# Nanobody replacements against a Trebonia cupin protein

The target is a cupin domain-containing protein from Trebonia sp., possibly one domain of a longer chain. The binding site lies mostly on beta strands, together with the N-terminus and neighbouring loop residues.

Target sequence: MSGRAVLCDGEGIQSGLSRFTEVTGPVQWTLPGRETFLVLEGAARIEIDDGQVLELTAGDIASLPAGARTTWYLTTPFKEFWVIASAA

Starting nanobody (VHH): QVQLVETGGGLVQAGGSLRLSCVASGGISNIFAMGWFRQAPGKERDFVAGIELSIGMTYYQDSVKGRFTISRDNAKNTVYLQMNSLKPEDTAVYYCKADLLINEDTFEFEDVWGRGTLVTVSS

Modelled complex:
Amino acid sequence: MSGRAVLCDGEGIQSGLSRFTEVTGPVQWTLPGRETFLVLEGAARIEIDDGQVLELTAGDIASLPAGARTTWYLTTPFKEFWVIASAA
Amino acid sequence: QVQLVETGGGLVQAGGSLRLSCVASGGISNIFAMGWFRQAPGKERDFVAGIELSIGMTYYQDSVKGRFTISRDNAKNTVYLQMNSLKPEDTAVYYCKADLLINEDTFEFEDVWGRGTLVTVSS
Repeated sequence: MSGRAVLCDGEGIQSGLSRFTEVTGPVQWTLPGRETFLVLEGAARIEIDDGQVLELTAGDIASLPAGARTTWYLTTPFKEFWVIASAA
Repeated sequence: QVQLVETGGGLVQAGGSLRLSCVASGGISNIFAMGWFRQAPGKERDFVAGIELSIGMTYYQDSVKGRFTISRDNAKNTVYLQMNSLKPEDTAVYYCKADLLINEDTFEFEDVWGRGTLVTVSS
């Protein structure tokens, strides 16, 4: 099963964990705010609408801006810790 | 502890529809995703559809896209699978699964499974 588990939500900041096991992609994700994340397990290839491509593995950290349209291709089991900050 | 109960299985002719329900009870606040798997005789259990509960993103196996819809009840701990345009190859025992985050400090996850409900699609 696959999804996002929210740990904290308040003061314009949301953080949590995600685990993906059966869903490998493409996963479409438009960022509701700046997302900073740490890959805990597995790998991700992330294609961003500005033409950038990120290839991340466990231990890597990335930060993507609000409004970015992304497509994720996952090597599962995939786990991440993430923080999303809203502009307000 | 979380328990899952599936209902709505049965016998239907090809081209027909069924709606499966999965009701979760117990410590349901730890559930972050729910979904459906199926197991045909002699085959492994395969993913069918899932919904994550934070923002409602849905996921489908390619073979069911456009025919099956996963949804949840706003007021209840219930997930549905609407199955349309059923084919004989959809015949299987359908299982509900819930994903739980059981320890936030150690990032431990747990899977909970229902007992299953049989769907038979006759030609």

Numbering runs sequentially along each chain, without an antibody scheme. All structures and outcomes here are model predictions, untested by experiment. Each candidate is made from, and compared with, the best design so far, called the template. Replacements are always in the binder.

## L to A at position 101 and D to L at position 111

What consequence do these CDR3 replacements have for predicted binding?

Result: It becomes much weaker, and the starting design remains the template. L101 lies against the target's A5 and L17, while D111 forms a salt bridge with the target's R19. The candidate has no reliable pose. It gives up both hydrophobic bulk and a charge pair, so either loss could be responsible.

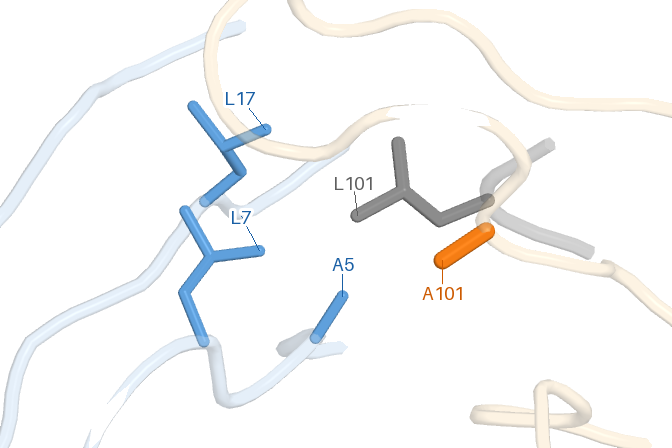
L to A at position 101 is overlaid on the template's pose, with the old side chain gray, the new one orange and target A5, L7 and L17 blue. Dashes in these pictures mark polar contacts in a single prediction; the discussion ignores those that don't recur across predictions.

## M to F at position 34 and Y to M at position 59

Is the binder predicted to bind better or worse with this pair?

Result: Far worse, and both are dropped. M34 in CDR1 only grazes the target's M1, whereas Y59 in CDR2 covers the target's F20, V23 and V27. No dependable pose emerges. Losing the ring at 59 may matter, but so may added bulk at 34.

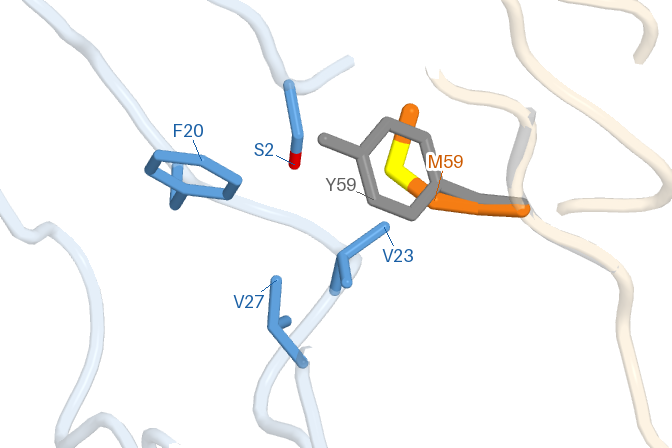
Y to M at position 59 is overlaid on the template's pose near target F20, V23 and V27.

## D to E at position 99

In which direction does this replacement push predicted binding?

Result: Steeply downward, so D stays. D99 in CDR3 touches the target's M1 and forms a salt bridge with its R19. E keeps the charge, yet the model cannot place the candidate with confidence, which suggests that side-chain length matters here.

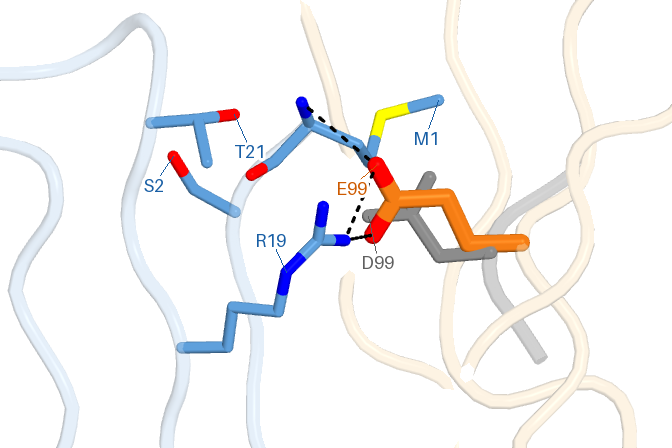
D to E at position 99 is shown with target M1, S2, R19 and T21.

## D to Y at position 99

What does this replacement do to predicted binding?

Result: It becomes much weaker, and the template stands. A bulky, neutral ring cannot reproduce the salt bridge to the target's R19 and may crowd its M1. The pose is uncertain.

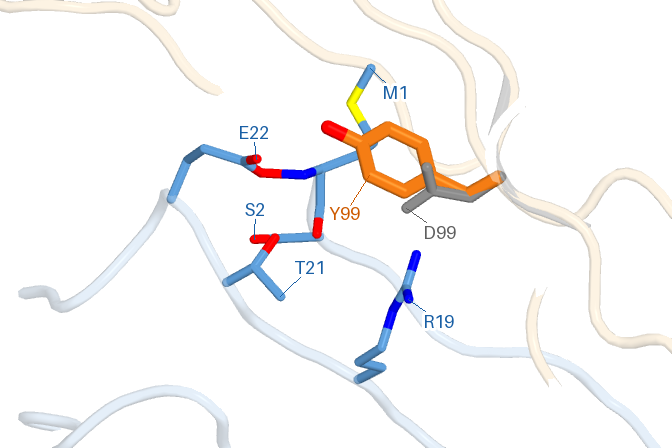
D to Y at position 99 is overlaid on the template's pose near target M1, R19 and E22.

## F to Q at position 32

Should this replacement leave the binder better or worse than the template?

Result: Neither; predicted binding looks about equal, and F is kept. F32 in CDR1 rests along the target's G3, R4 and A5. Q keeps the G3 contact and hydrogen-bonds to the R4 backbone. The binder's D99 gains backbone hydrogen bonds to target M1 and S2, while its L101 leaves target L17. Polar gains appear to offset lost packing.

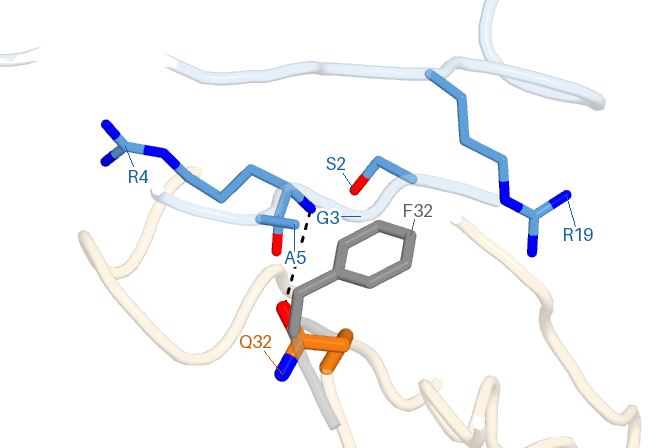
F to Q at position 32 is shown with target G3, R4 and A5.

## M to R at position 57

Which way does this replacement move predicted binding?

Result: Upward, and the candidate becomes the template. M57 in CDR2 leans on the target's W29, whereas R hydrogen-bonds to the backbone of the target's Q28. The binder's E52 also gains a hydrogen bond to the backbone of target R4. The long arm and polar tip of R plausibly suit an exposed strand backbone.

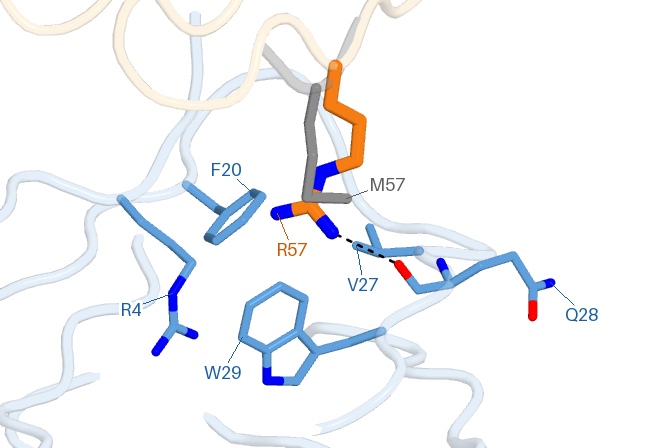
M to R at position 57 is shown with target V27, Q28 and W29.

## F to S at position 32 and I to F at position 55

What consequence does this pair have for predicted binding?

Result: It becomes much weaker, so neither is kept. In the template, F32 covers the target's G3 and A5, and I55 in CDR2 just brushes its W29. With no credible pose, the effects of shrinking one side chain and enlarging the other cannot be separated.

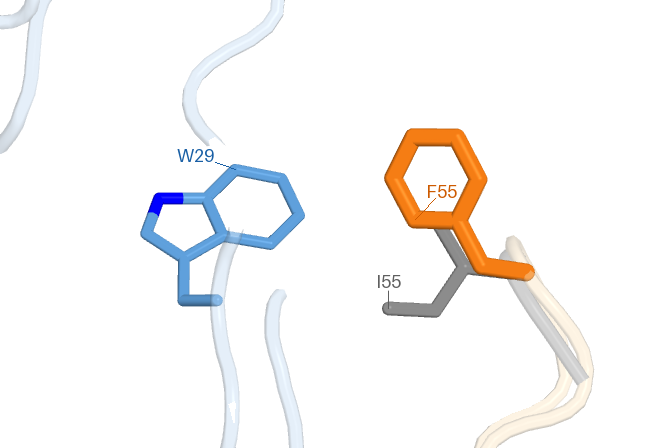
I to F at position 55 is overlaid on the template's pose beside target W29.

## E to N at position 52 and D to E at position 99

Is binding expected to be better or worse with these replacements?

Result: Far worse, and both are discarded. E52 in CDR2 contacts the target's G3 and R4 backbone, and D99 pairs with its R19. The candidate lacks a trustworthy pose. Because E at 99 was already damaging alone, this says little about N at 52.

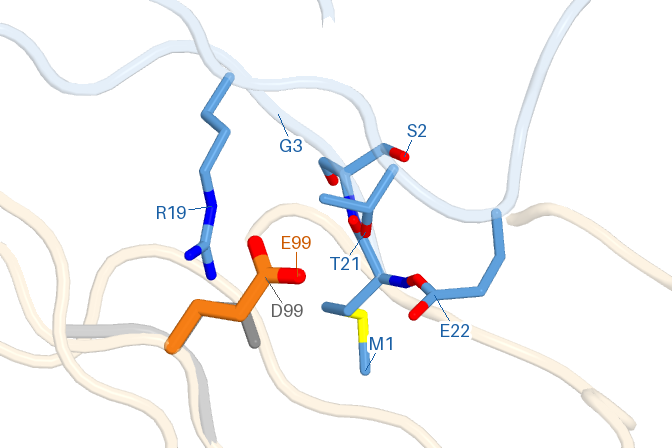
D to E at position 99 is overlaid on the template's pose near target M1, S2 and R19.

## D to E at position 99, with R57 present

In which direction does this replacement push predicted binding on the current template?

Result: Sharply downward, and D remains. No reliable pose is found, so the binder's R57 apparently cannot compensate for a longer acid beside the target's M1 and R19.

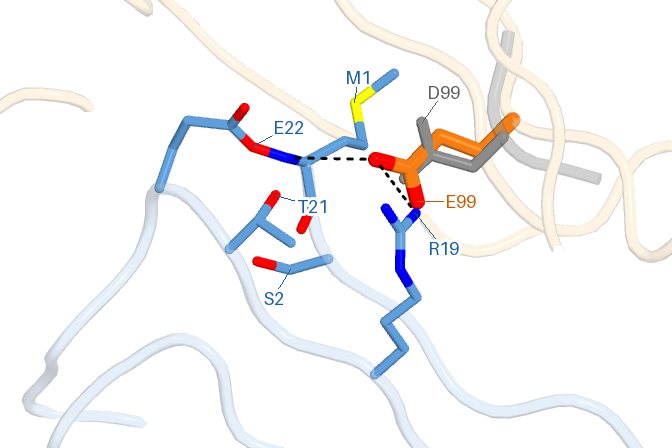
D to E at position 99 is shown with target M1, R19 and E22.

## R to S at position 57

What effect does this replacement have on predicted binding?

Result: It becomes much weaker, so R stays. The pose is unresolved. S is probably too short either to reach the target's Q28 backbone, as R does, or to cover its W29, as M did.

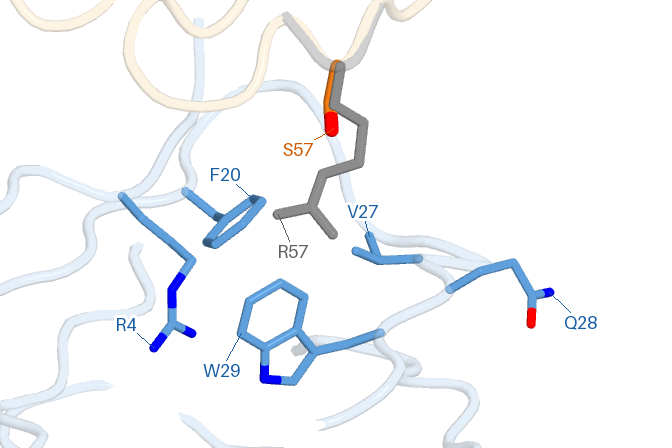
R to S at position 57 is overlaid on the template's pose near target Q28 and W29.

## F to M at position 32 and G to D at position 50

Does the model rate this pair better or worse than the template?

Result: Far worse, and the template is unchanged. F32 sits on the target's G3 and A5, while G50 in CDR2 lies at the edge of contact with its M1. No convincing pose appears. An acid may be hard to fit where there was no side chain, but the lost ring could also contribute.

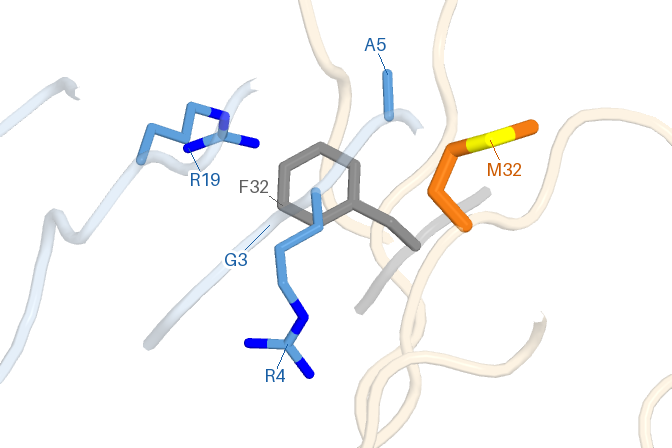
F to M at position 32 is shown with target G3, R4 and A5.

## R to Q at position 57

Where does this replacement send predicted binding?

Result: Far downward, so R is retained. Q can donate hydrogen bonds, but the candidate has no dependable pose. It may lack both the reach of R toward the target's Q28 and the hydrophobic character of M against its W29.

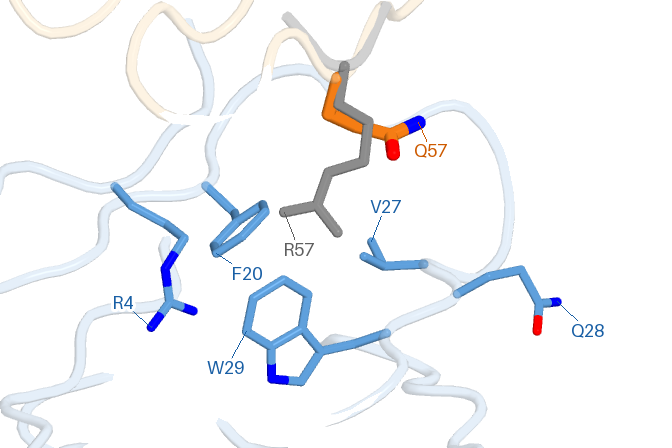
R to Q at position 57 is shown with target V27, Q28 and W29.

## I to F at position 55 and E to A at position 104

What consequence do these replacements have for predicted binding?

Result: It becomes stronger, and both enter the template. Where I55 hardly reached the target's W29, F nestles against its R4, Q14, W29 and W82. In CDR3, A104 keeps the contact E made with target L7, without a charge beside that hydrophobic residue. The binder's R57 loses its hydrogen bond to target Q28, so that bond seems dispensable here.

The aromatic packing is an attractive explanation, although neither replacement is tested alone. It also suggests that S32 was the problem in the earlier candidate with F55.

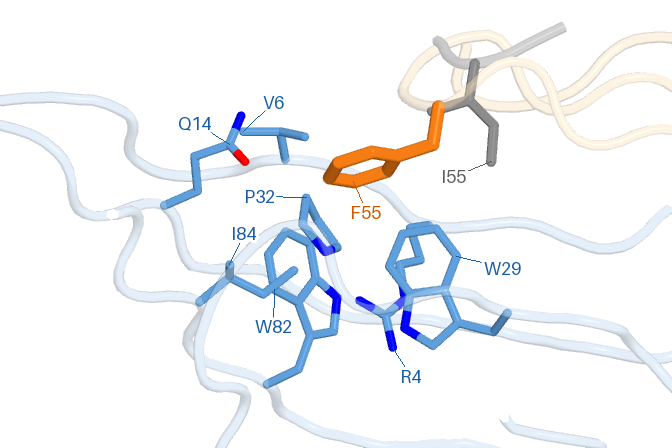
I to F at position 55 is shown with target R4, Q14, W29 and W82.

## D to E at position 99, with F55 and A104 present

Is this replacement predicted to bind better or worse than the updated template?

Result: Worse, and D is kept. This time a pose is available: E retains the M1 contact and R19 salt bridge on the target and adds hydrogen bonds to its S2. However, it also comes close to the target's negatively charged E22. The binder's S54 loses a hydrogen bond to the backbone of target R4, and its L101 leaves target A5. Repulsion and a shifted fit may outweigh the new bonds.

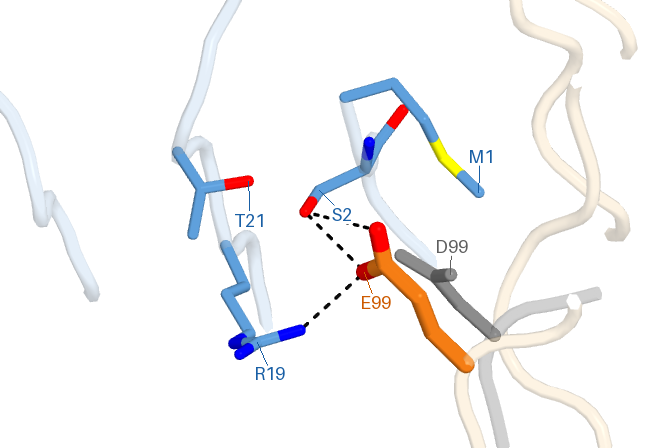
D to E at position 99 is shown with target M1, S2 and R19.

## F to S at position 55

In which direction does this replacement push predicted binding?

Result: Strongly downward, so F stays. S makes no lasting contact with the target, giving up the packing against R4, Q14, W29 and W82. The binder's R57 regains its bond to the backbone of target Q28, but this is not enough. The comparison supports a real contribution from the ring at 55.

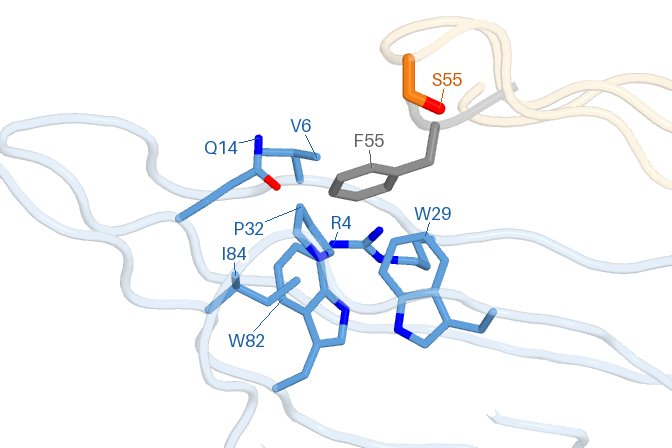
F to S at position 55 is shown with target R4, Q14, W29 and W82.

## Y to W at position 59

What does this replacement mean for predicted binding?

Result: It becomes stronger, and W joins the template. Y contacts the target's F20 and V27, whereas W keeps F20 and trades V27 for S2. The binder's framework F47 also gains contact with target M1. The broader ring may help seat the target's N-terminus.

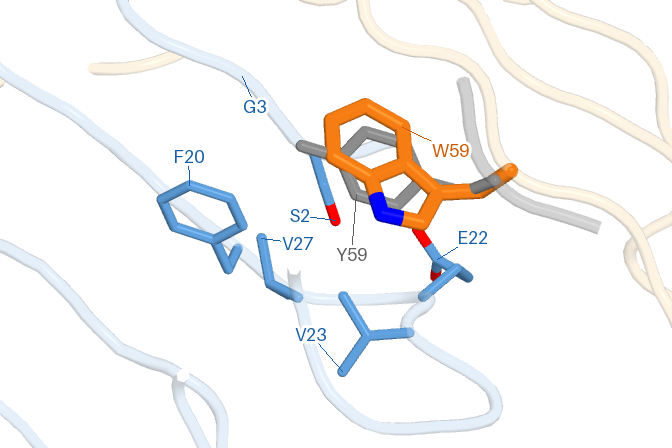
Y to W at position 59 is shown with target S2, F20 and V27.

## F to W at position 32

Is predicted binding better or worse with this replacement?

Result: Far worse, so F remains. F32 fits along the target's G3, R4 and A5, but the W candidate cannot be placed reliably. Since Q was tolerated earlier, the likely problem is excess bulk against this strand.

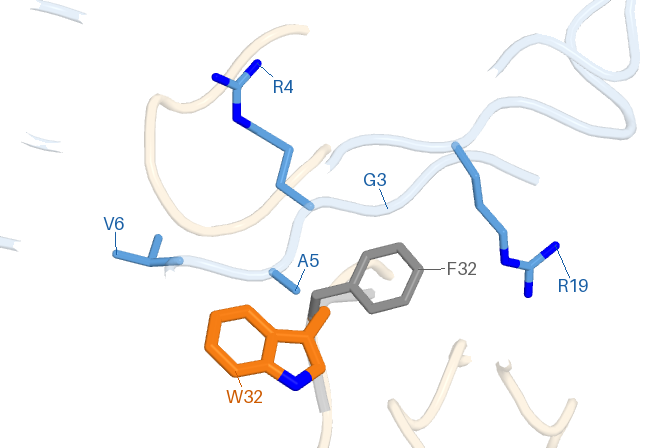
F to W at position 32 is shown with target G3, R4 and A5.

## The best design

The best design carries I to F at position 55, M to R at position 57, Y to W at position 59 and E to A at position 104. It is predicted to bind far better than the start, with a confidently modelled interface.

Final sequence: QVQLVETGGGLVQAGGSLRLSCVASGGISNIFAMGWFRQAPGKERDFVAGIELSFGRTWYQDSVKGRFTISRDNAKNTVYLQMNSLKPEDTAVYYCKADLLINADTFEFEDVWGRGTLVTVSS

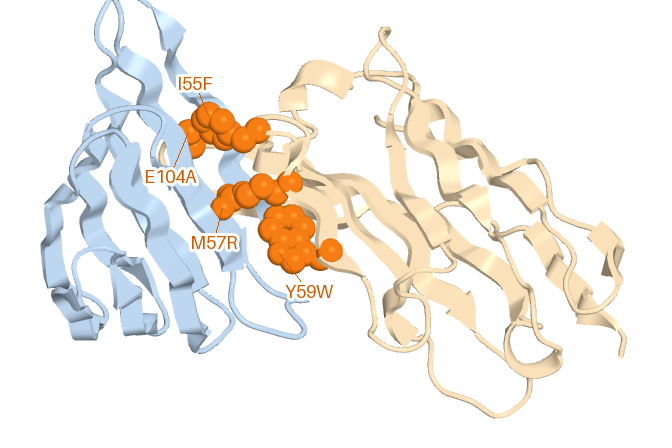
The final complex shows the target in pale blue, the binder in pale orange and side chains that differ from the start as orange spheres.

## What this target wants from a binder

The predictions favor aromatic side chains in CDR2: F at 55 against the target's R4, W29 and W82, and W at 59 against its S2 and F20. At 57 they favor R, with M a weaker option. R ends up against target W29 and near the like-charged R4, so its advantage is not simple charge attraction. At 32, F suits the target's G3 to A5 stretch, and Q does about as well in the starting design.

In CDR3, the predictions favor a short acid at 99, paired with the target's R19. The modelled interface also has D111 on that arginine, L101, A104 and F107 on the hydrophobic patch of target A5, L7, L17 and L40, and F109 against target R19 and K79. Framework F37 and F47 cover target M1 and E22. None of these supporting positions is tested alone.

The predictions argue against E or Y at 99, S or Q at 57, S at 55 and W at 32, and against removing L101 and D111 together.